# Substitutions in a minibinder against a PucR family regulator

The target is a PucR family transcriptional regulator from Bacillaceae.

Target sequence: MLTYLASRNRLDVIRYEDIGLNRLFLNQQPEEIAQFIDEVFLPLTSDNEQKTELEETLLTYFETNRSATKTAKKLHIHINTLYQRLRKIEHLLQLDLSDNEDSLKIQLACHLRSTYS

Starting binder: SAMSEIQREIFEFLRRREEEVTERAERLALNIAENGDDDDDEVEEDIEELERNLAELAIIRSFMQTLLAAAS

Co-folded model of the target and the binder:
Amino acid sequence: MLTYLASRNRLDVIRYEDIGLNRLFLNQQPEEIAQFIDEVFLPLTSDNEQKTELEETLLTYFETNRSATKTAKKLHIHINTLYQRLRKIEHLLQLDLSDNEDSLKIQLACHLRSTYS
Amino acid sequence: SAMSEIQREIFEFLRRREEEVTERAERLALNIAENGDDDDDEVEEDIEELERNLAELAIIRSFMQTLLAAAS
């Protein structure tokens, strides 16, 4: 079991998944909270503002409890445009928005950002 | 020994999420019980969704336990 896990690409998968939630649970210093938030949101921005189209789309998607229809209406975009943005978000974050752990990680990051940033 | 304000905030977030997923699971279980006769396609879809909600619940509870252990 452990030897089998060692044969995987440990740098990308283990650090991305493990550093986010586990480090936050062990150490809640302001810098660790900021790092956790940045791991989610920084890849979505293309400039110095952190309110890109993709970031707004992600926030709205979780506000509507992952309803594509409500999200597209709230953003005033066509549903096909929304699906294109969601696929790009998944690519940039290296996450699956339908995965429960990935979704929980994103939701927690949203919550902490609204509370502490 | 005591949880920090941030740990408590994260724990309460996880508790609220647990309650939301539990409520969804309860609605699914009621739908399955109400419609669990010979017409099984819709029931099977509800069963599969219930299983996904239970898996999500297990993940939430695992993080809550990890947070409590880290706070000790």

Every structure and binding outcome here is a computational prediction, and none comes from an assay.

## The middle of the binder's first helix

What does p.Ile6Met/p.Phe13Leu/p.Ile60Tyr do to the starting binder? Its Ile6 contacts target Gln28, Ile33 and Tyr116, Phe13 rests against target Leu104, Gln107, Leu108 and His111, and Ile60 grazes target Leu104.

Result: A large predicted loss, with no reliable placement of the binder. Leucine may cover the Phe13 site poorly, though the other substitutions could also be responsible.

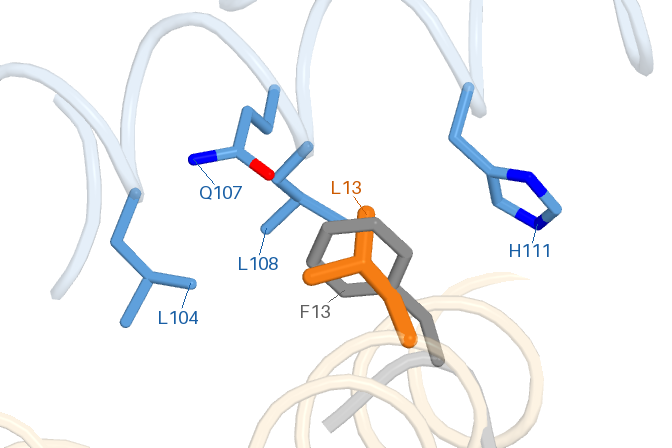
Binder p.Phe13Leu overlaid on the parent pose near Leu104, Gln107, Leu108 and His111, with the old side chain gray, the new one orange and target residues blue. These views use one predicted model apiece and draw its polar contacts as dashes; only those that persist from model to model count as bonds in the text.

How does p.Gln7Thr/p.Phe13Ser/p.Leu67Met fare? Besides the same Phe13 site, it involves Gln7, which hydrogen-bonds to target Gln28, and Leu67, which touches target Phe25.

Result: The mutant ranks far lower, again without a trustworthy pose. Serine would leave much of the ring's space empty, a plausible cause.

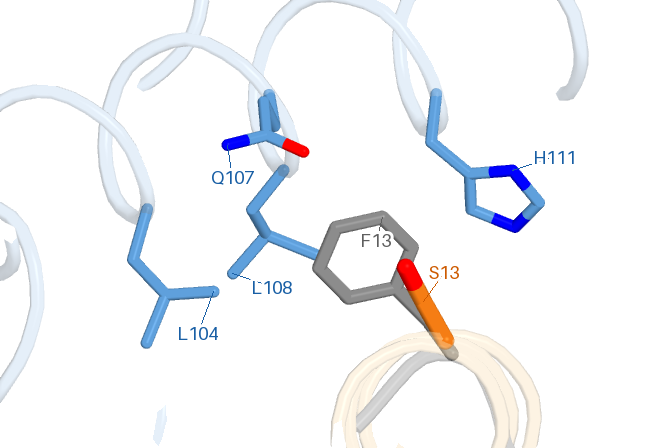
Binder p.Phe13Ser overlaid on the parent pose near target Leu104, Gln107, Leu108 and His111.

## The ends of the interface

What follows from p.Ile6Leu/p.Glu9Gln/p.Arg52Lys/p.Ala70Val? Ile6 lies beside target Gln28, and Glu9 hydrogen-bonds to target His111 and Thr115. Arg52 brushes target Asn100, while Ala70 meets target Leu26.

Result: Predicted binding is essentially unchanged. Leu6 keeps the same neighbors, Gln9 bonds to target Tyr116 instead, and Lys52 and Val70 make only glancing contact. These positions seem to tolerate conservative changes.

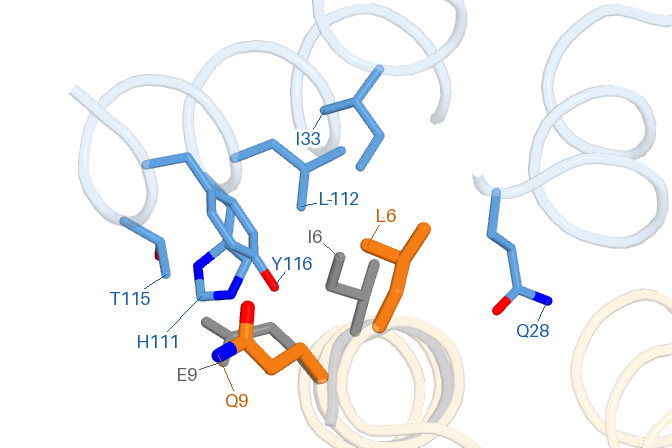
Binder p.Ile6Leu/p.Glu9Gln with target Gln28, Ile33, His111, Thr115 and Tyr116.

How does p.Arg52Gln/p.Glu56Met/p.Ser62Arg compare? Binder Arg52 and Glu56 sit by target Asn100, and Ser62 has no consistent partner.

Result: A predicted gain, making this mutant the parent sequence. Arg62 forms a salt bridge with target Glu101, Met56 stays against Asn100, and binder Ile59 joins it there. The new charge pair may help, as may removing a positive charge near target Arg66, but their effects are not separated.

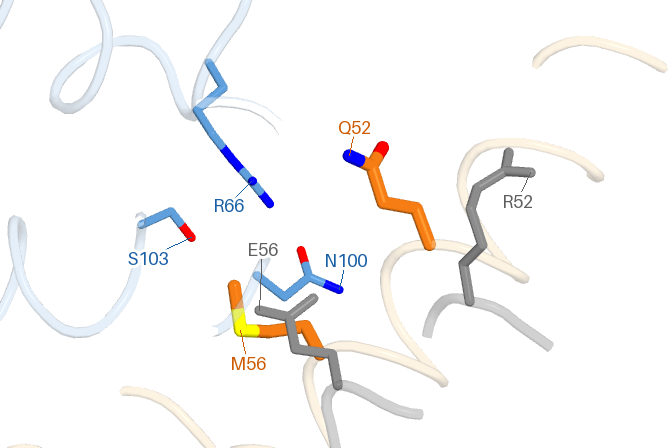
Binder p.Glu56Met/p.Arg52Gln with target Arg66, Asn100 and Ser103.

What about p.Glu9Leu/p.Leu67Phe? In the parent sequence, Glu9 hydrogen-bonds to target His111 and Leu67 leans on target Phe25.

Result: Predicted binding is reduced. Leu9 touches target Thr115, but its side chain cannot hydrogen-bond. Phe67 still meets Phe25, while binder Ile10, Leu14 and Thr66 lose contacts. Either the missing bond or the added bulk could be costly.

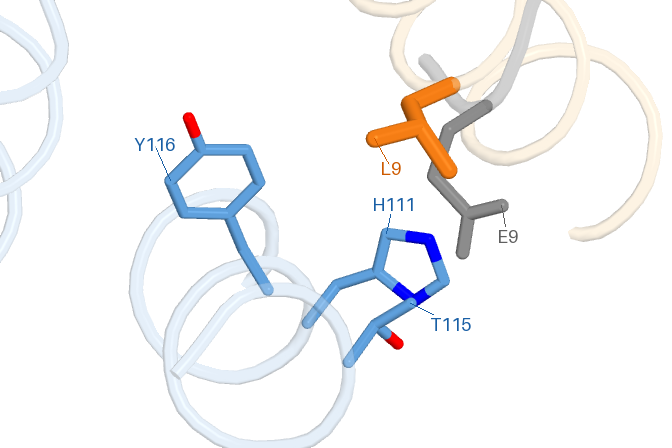
Binder p.Glu9Leu with target His111, Thr115 and Tyr116.

## The second helix and the surface around target Phe25

Where does p.Met56Arg/p.Phe63Met rank? Met56 contacts target Asn100, and Phe63 lies among target Leu21, Phe25 and Leu104.

Result: Far lower. Met63 keeps the ring's partners, but Arg56 brings a positive charge close to target Arg66, and binder Ile59 leaves Asn100. Repulsion is a likely contributor.

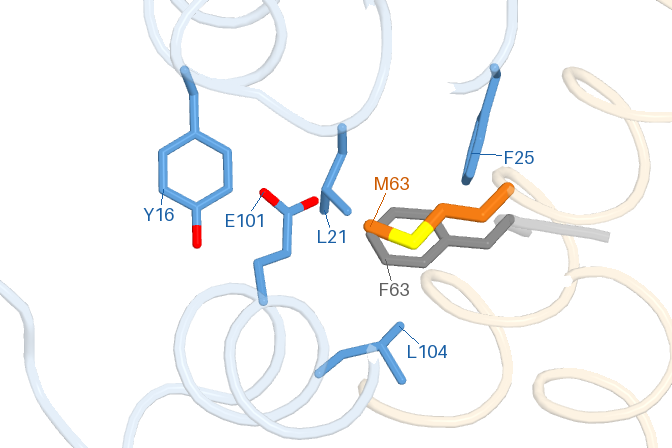
Binder p.Phe63Met with target Leu21, Phe25, Glu101 and Leu104.

What is the effect of p.Ile6Val/p.Thr66Glu? Ile6 touches target Gln28, Ile33 and Tyr116, while Thr66 touches target Phe25.

Result: Predicted binding is greatly improved, and both substitutions enter the parent sequence. Val6 gives up Tyr116 and Glu66 remains against Phe25. Elsewhere, binder Phe13 and Met56 reach target Leu104, and Glu9 settles against His111. The helices may seat better, although these contacts hardly explain so large a gain.

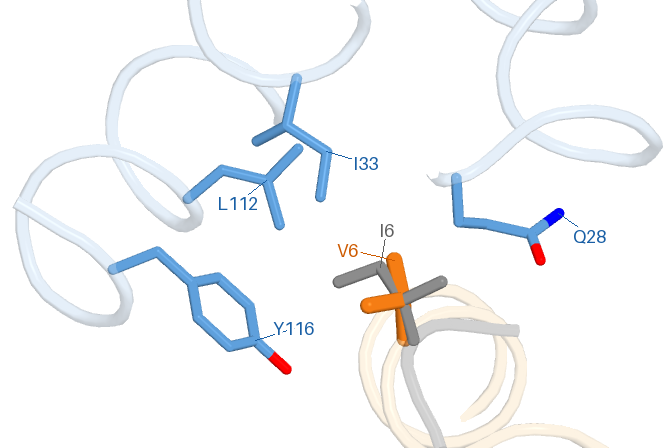
Binder p.Ile6Val with target Gln28, Ile33, Leu112 and Tyr116.

Does p.Ile59Thr/p.Ala70Leu change the prediction? Ile59 lies against target Asn100 and Glu101, and Ala70 against target Phe25 and Leu26.

Result: The mutant ranks about level with the parent sequence, which stays. Thr59 keeps only Asn100, while Leu70 adds target Asn22. Either both substitutions matter little or their effects cancel.

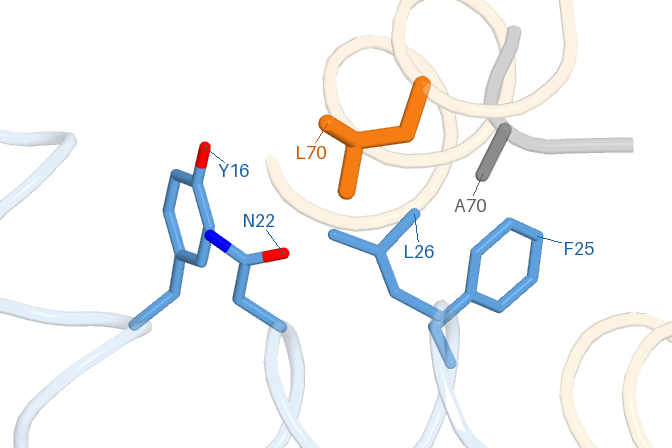
Binder p.Ala70Leu with target Asn22, Phe25 and Leu26.

## Across both helices

How does p.Gln7Met/p.Glu9Ser/p.Gln52Asp/p.Ile59Tyr perform? Gln7 now hydrogen-bonds to the backbone of target Phe25, and Glu9 to target His111. Gln52 skims target Asn100, and Ile59 contacts Asn100 and Glu101.

Result: It is far inferior by the score. The binder shifts, with Tyr59 against target Tyr16, Ile19, Leu21 and Leu104. Ser9 and Asp52 make hydrogen bonds, but Met7 loses the one to Phe25. The tyrosine may be too large for the original arrangement.

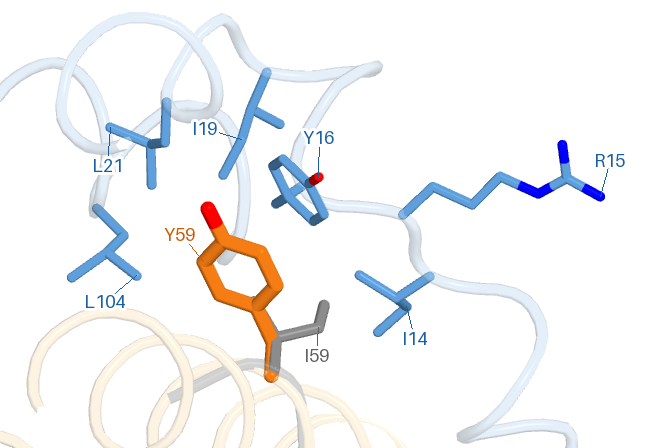
Binder p.Ile59Tyr, with the parent overlaid on the new pose, near target Tyr16, Ile19, Leu21 and Leu104.

What happens with p.Gln7Asn/p.Phe13Tyr/p.Arg17Tyr/p.Gln52Asn? Gln7 bonds to the target Phe25 backbone, Phe13 covers target Leu104 and Leu108, Arg17 bonds to target Gln107, and Gln52 grazes target Asn100.

Result: A predicted loss. Both tyrosines hydrogen-bond to Gln107, but Tyr13 leaves Leu104. Asn7 loses the backbone bond, perhaps being too short, and binder Ser4 and Val6 part from target Gln28. The new polar contacts apparently fail to compensate.

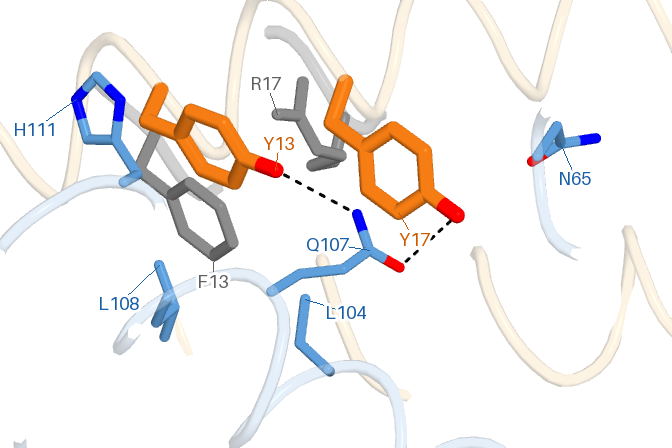
Binder p.Phe13Tyr/p.Arg17Tyr with target Leu104, Gln107, Leu108 and His111.

How is p.Ile10Leu/p.Leu67Tyr rated? Ile10 nestles against target Leu24 and Leu108, and Leu67 against target Phe25.

Result: Predicted binding is sharply reduced. Both new residues keep those neighbors, and Leu10 adds Phe25, yet binder Ser4 and Gln7 lose their hydrogen bonds. Altered shapes around Phe25 may displace the start of the first helix.

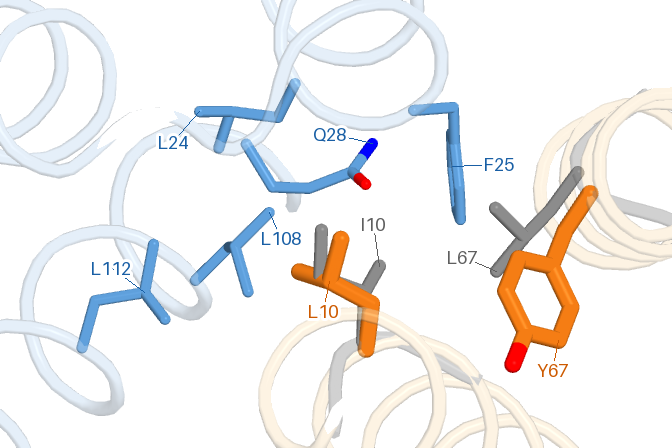
Binder p.Ile10Leu/p.Leu67Tyr with target Leu24, Phe25, Gln28 and Leu108.

What comes of p.Met56Asp/p.Leu67Phe? Met56 spans target Asn100 and Leu104, while Leu67 contacts target Phe25.

Result: The mutant ranks lower. Asp56 gains a salt bridge to target Arg66 and a hydrogen bond to Asn100, but gives up Leu104. Phe67 stays on Phe25, and the Ser4 and Gln7 bonds vanish, as they do with Tyr67. A ring at binder position 67 may fit poorly.

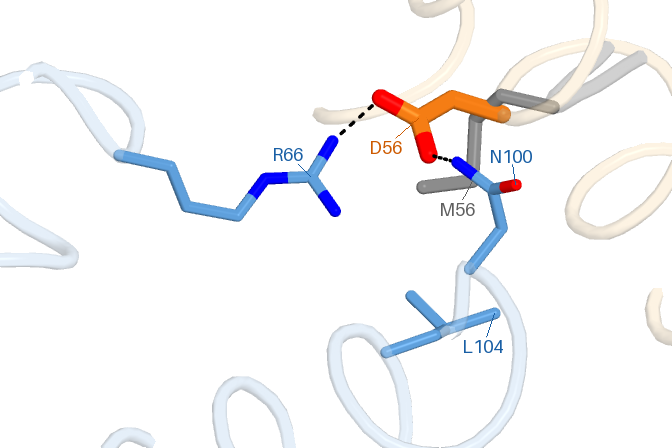
Binder p.Met56Asp with target Arg66, Asn100 and Leu104.

How does p.Phe13Ile/p.Gln52Trp/p.Ile59Gln score? Phe13 occupies the site by target Leu108 and His111, while Gln52 and Ile59 sit by target Asn100.

Result: A large predicted loss, with no dependable pose to inspect. The pattern of replacements suggests that position 13 needs its ring, though Trp52 and Gln59 may contribute.

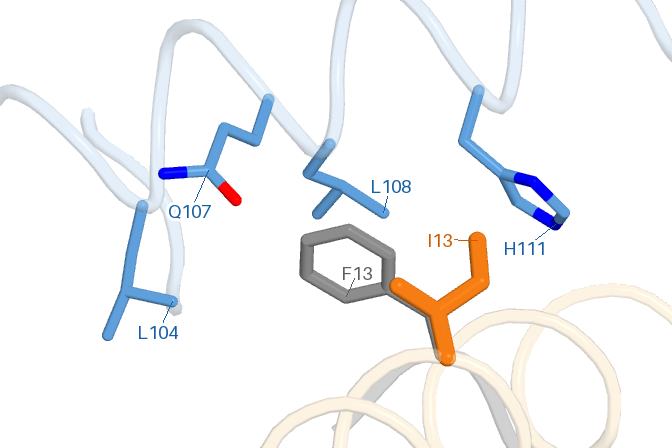
Binder p.Phe13Ile overlaid on the parent pose near target Leu104, Gln107, Leu108 and His111.

## The faces toward target Leu21, Asn22 and Leu108

What does p.Gln7Glu/p.Phe63Val bring? Gln7 bonds to the target Phe25 backbone, and Phe63 touches target Leu21, Asn22, Phe25, Glu101 and Leu104.

Result: It is inferior by the score. Glu7 bonds to target Gln28 instead, and Val63 moves to target Tyr16 and Ile19. Binder Glu66 and Ala70 leave Phe25, while Arg62 nears the like charge of target Arg15, suggesting a poorly seated second helix.

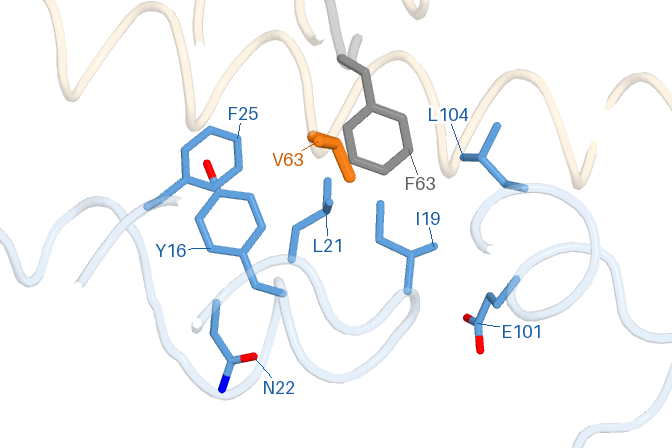
Binder p.Phe63Val with target Tyr16, Ile19, Leu21, Phe25 and Leu104.

Where does p.Phe13Lys/p.Ile59Val/p.Glu66Val/p.Leu67Ala land? Phe13 contacts target Leu104, Gln107, Leu108 and His111, Ile59 contacts target Asn100 and Glu101, and binder Glu66 and Leu67 meet target Phe25.

Result: The mutant ranks much lower. Lys13 retains only Leu108 and His111, and Val66 trades Phe25 for target Asn22. Val59 and Ala67 keep their partners. A charge on the leucine-rich patch is probably unfavorable.

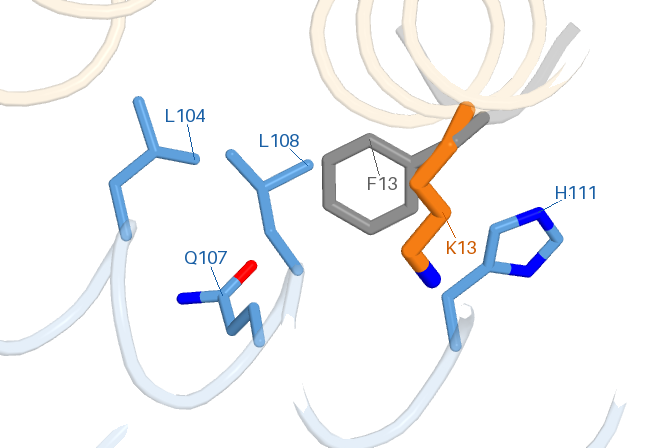
Binder p.Phe13Lys with target Leu104, Gln107, Leu108 and His111.

What is predicted for p.Arg24Phe/p.Glu49Asp/p.Ala55Gly/p.Phe63Asn? Binder Arg24 hydrogen-bonds to target Asn65, Glu49 has no steady partner, and Ala55 brushes target Asn100. Phe63 covers the area around target Leu21 and Phe25.

Result: The mutant is superior by the score and becomes the parent sequence. Phe24 rests on Asn65, Asn63 keeps Leu21 and Phe25, and Asp49 and Gly55 contribute little direct contact. Binder Ile10 gains Phe25, Leu14 gains Leu104, and Gln52 reaches target Arg66. Removing a positive charge near Arg66 may help, but no substitution is isolated.

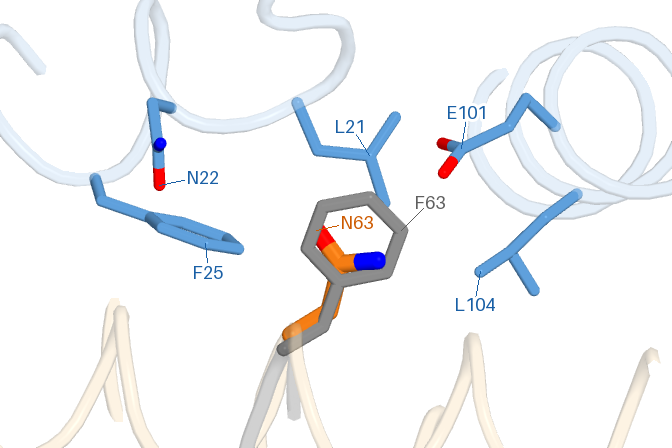
Binder p.Phe63Asn with target Leu21, Asn22, Phe25, Glu101 and Leu104.

How does p.Arg17Gln/p.Phe24Met/p.Glu66Arg/p.Ala70Asp compare? Binder Arg17 and Glu66 hydrogen-bond to target Gln107 and Asn22, respectively. Phe24 touches target Asn65, and Ala70 touches target Phe25.

Result: Predicted binding is reduced. Both hydrogen bonds disappear, although binder Arg66 still lies against Asn22 and Phe25. Gln17, Met24 and Asp70 only skim the target, so the loss may be spread over several positions.

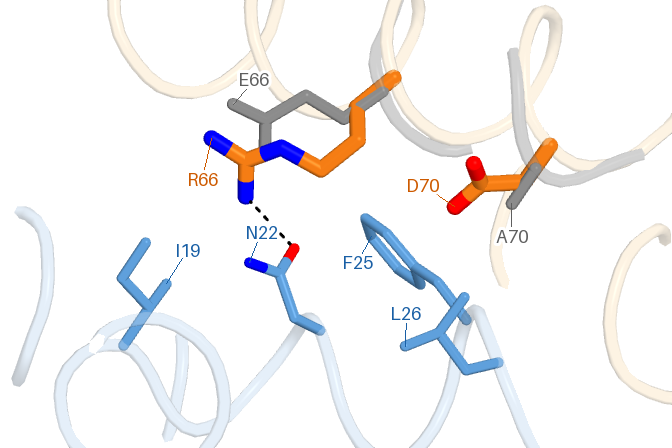
Binder p.Glu66Arg/p.Ala70Asp with target Asn22, Phe25 and Leu26.

## What the target wants

The best design carries p.Ile6Val/p.Arg24Phe/p.Glu49Asp/p.Arg52Gln/p.Ala55Gly/p.Glu56Met/p.Ser62Arg/p.Phe63Asn/p.Thr66Glu. It ranks far higher than the starting binder, and its predicted interface is confident.

Final binder: SAMSEVQREIFEFLRRREEEVTEFAERLALNIAENGDDDDDEVEEDIEDLEQNLGMLAIIRRNMQELLAAAS

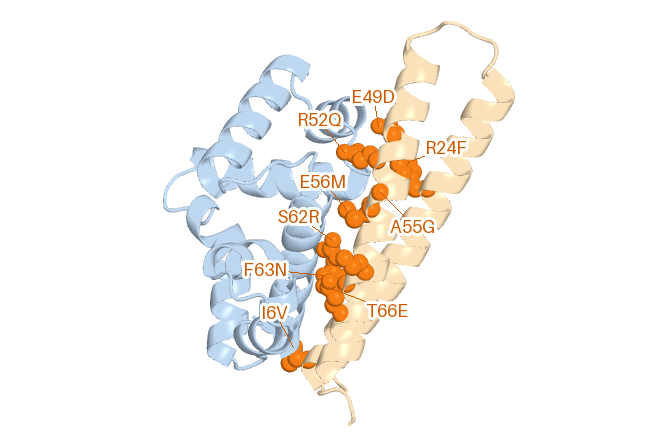
The final complex, with the target pale blue, the binder pale orange and side chains that differ from the start as orange spheres.

The predictions favor a hydrophobic center, with binder Phe13 over target Leu104, Leu108 and His111, Ile10 against Leu24 and Phe25, Leu67 on Phe25, and Met56 reaching Leu104. Around it they favor polar partners: binder Gln7 for the target Phe25 backbone, Glu9 for His111, Arg17 for Gln107, Arg62 for Glu101 and Glu66 for Asn22. Valine suits binder position 6, position 63 need not be aromatic, and position 70 tolerates small or medium hydrophobic side chains.

They disfavor replacing binder Phe13 or Gln7, placing rings at positions 59 or 67, and putting a charge at position 56, especially a positive one facing target Arg66. Because every mutant combines substitutions, each of these preferences remains an inference.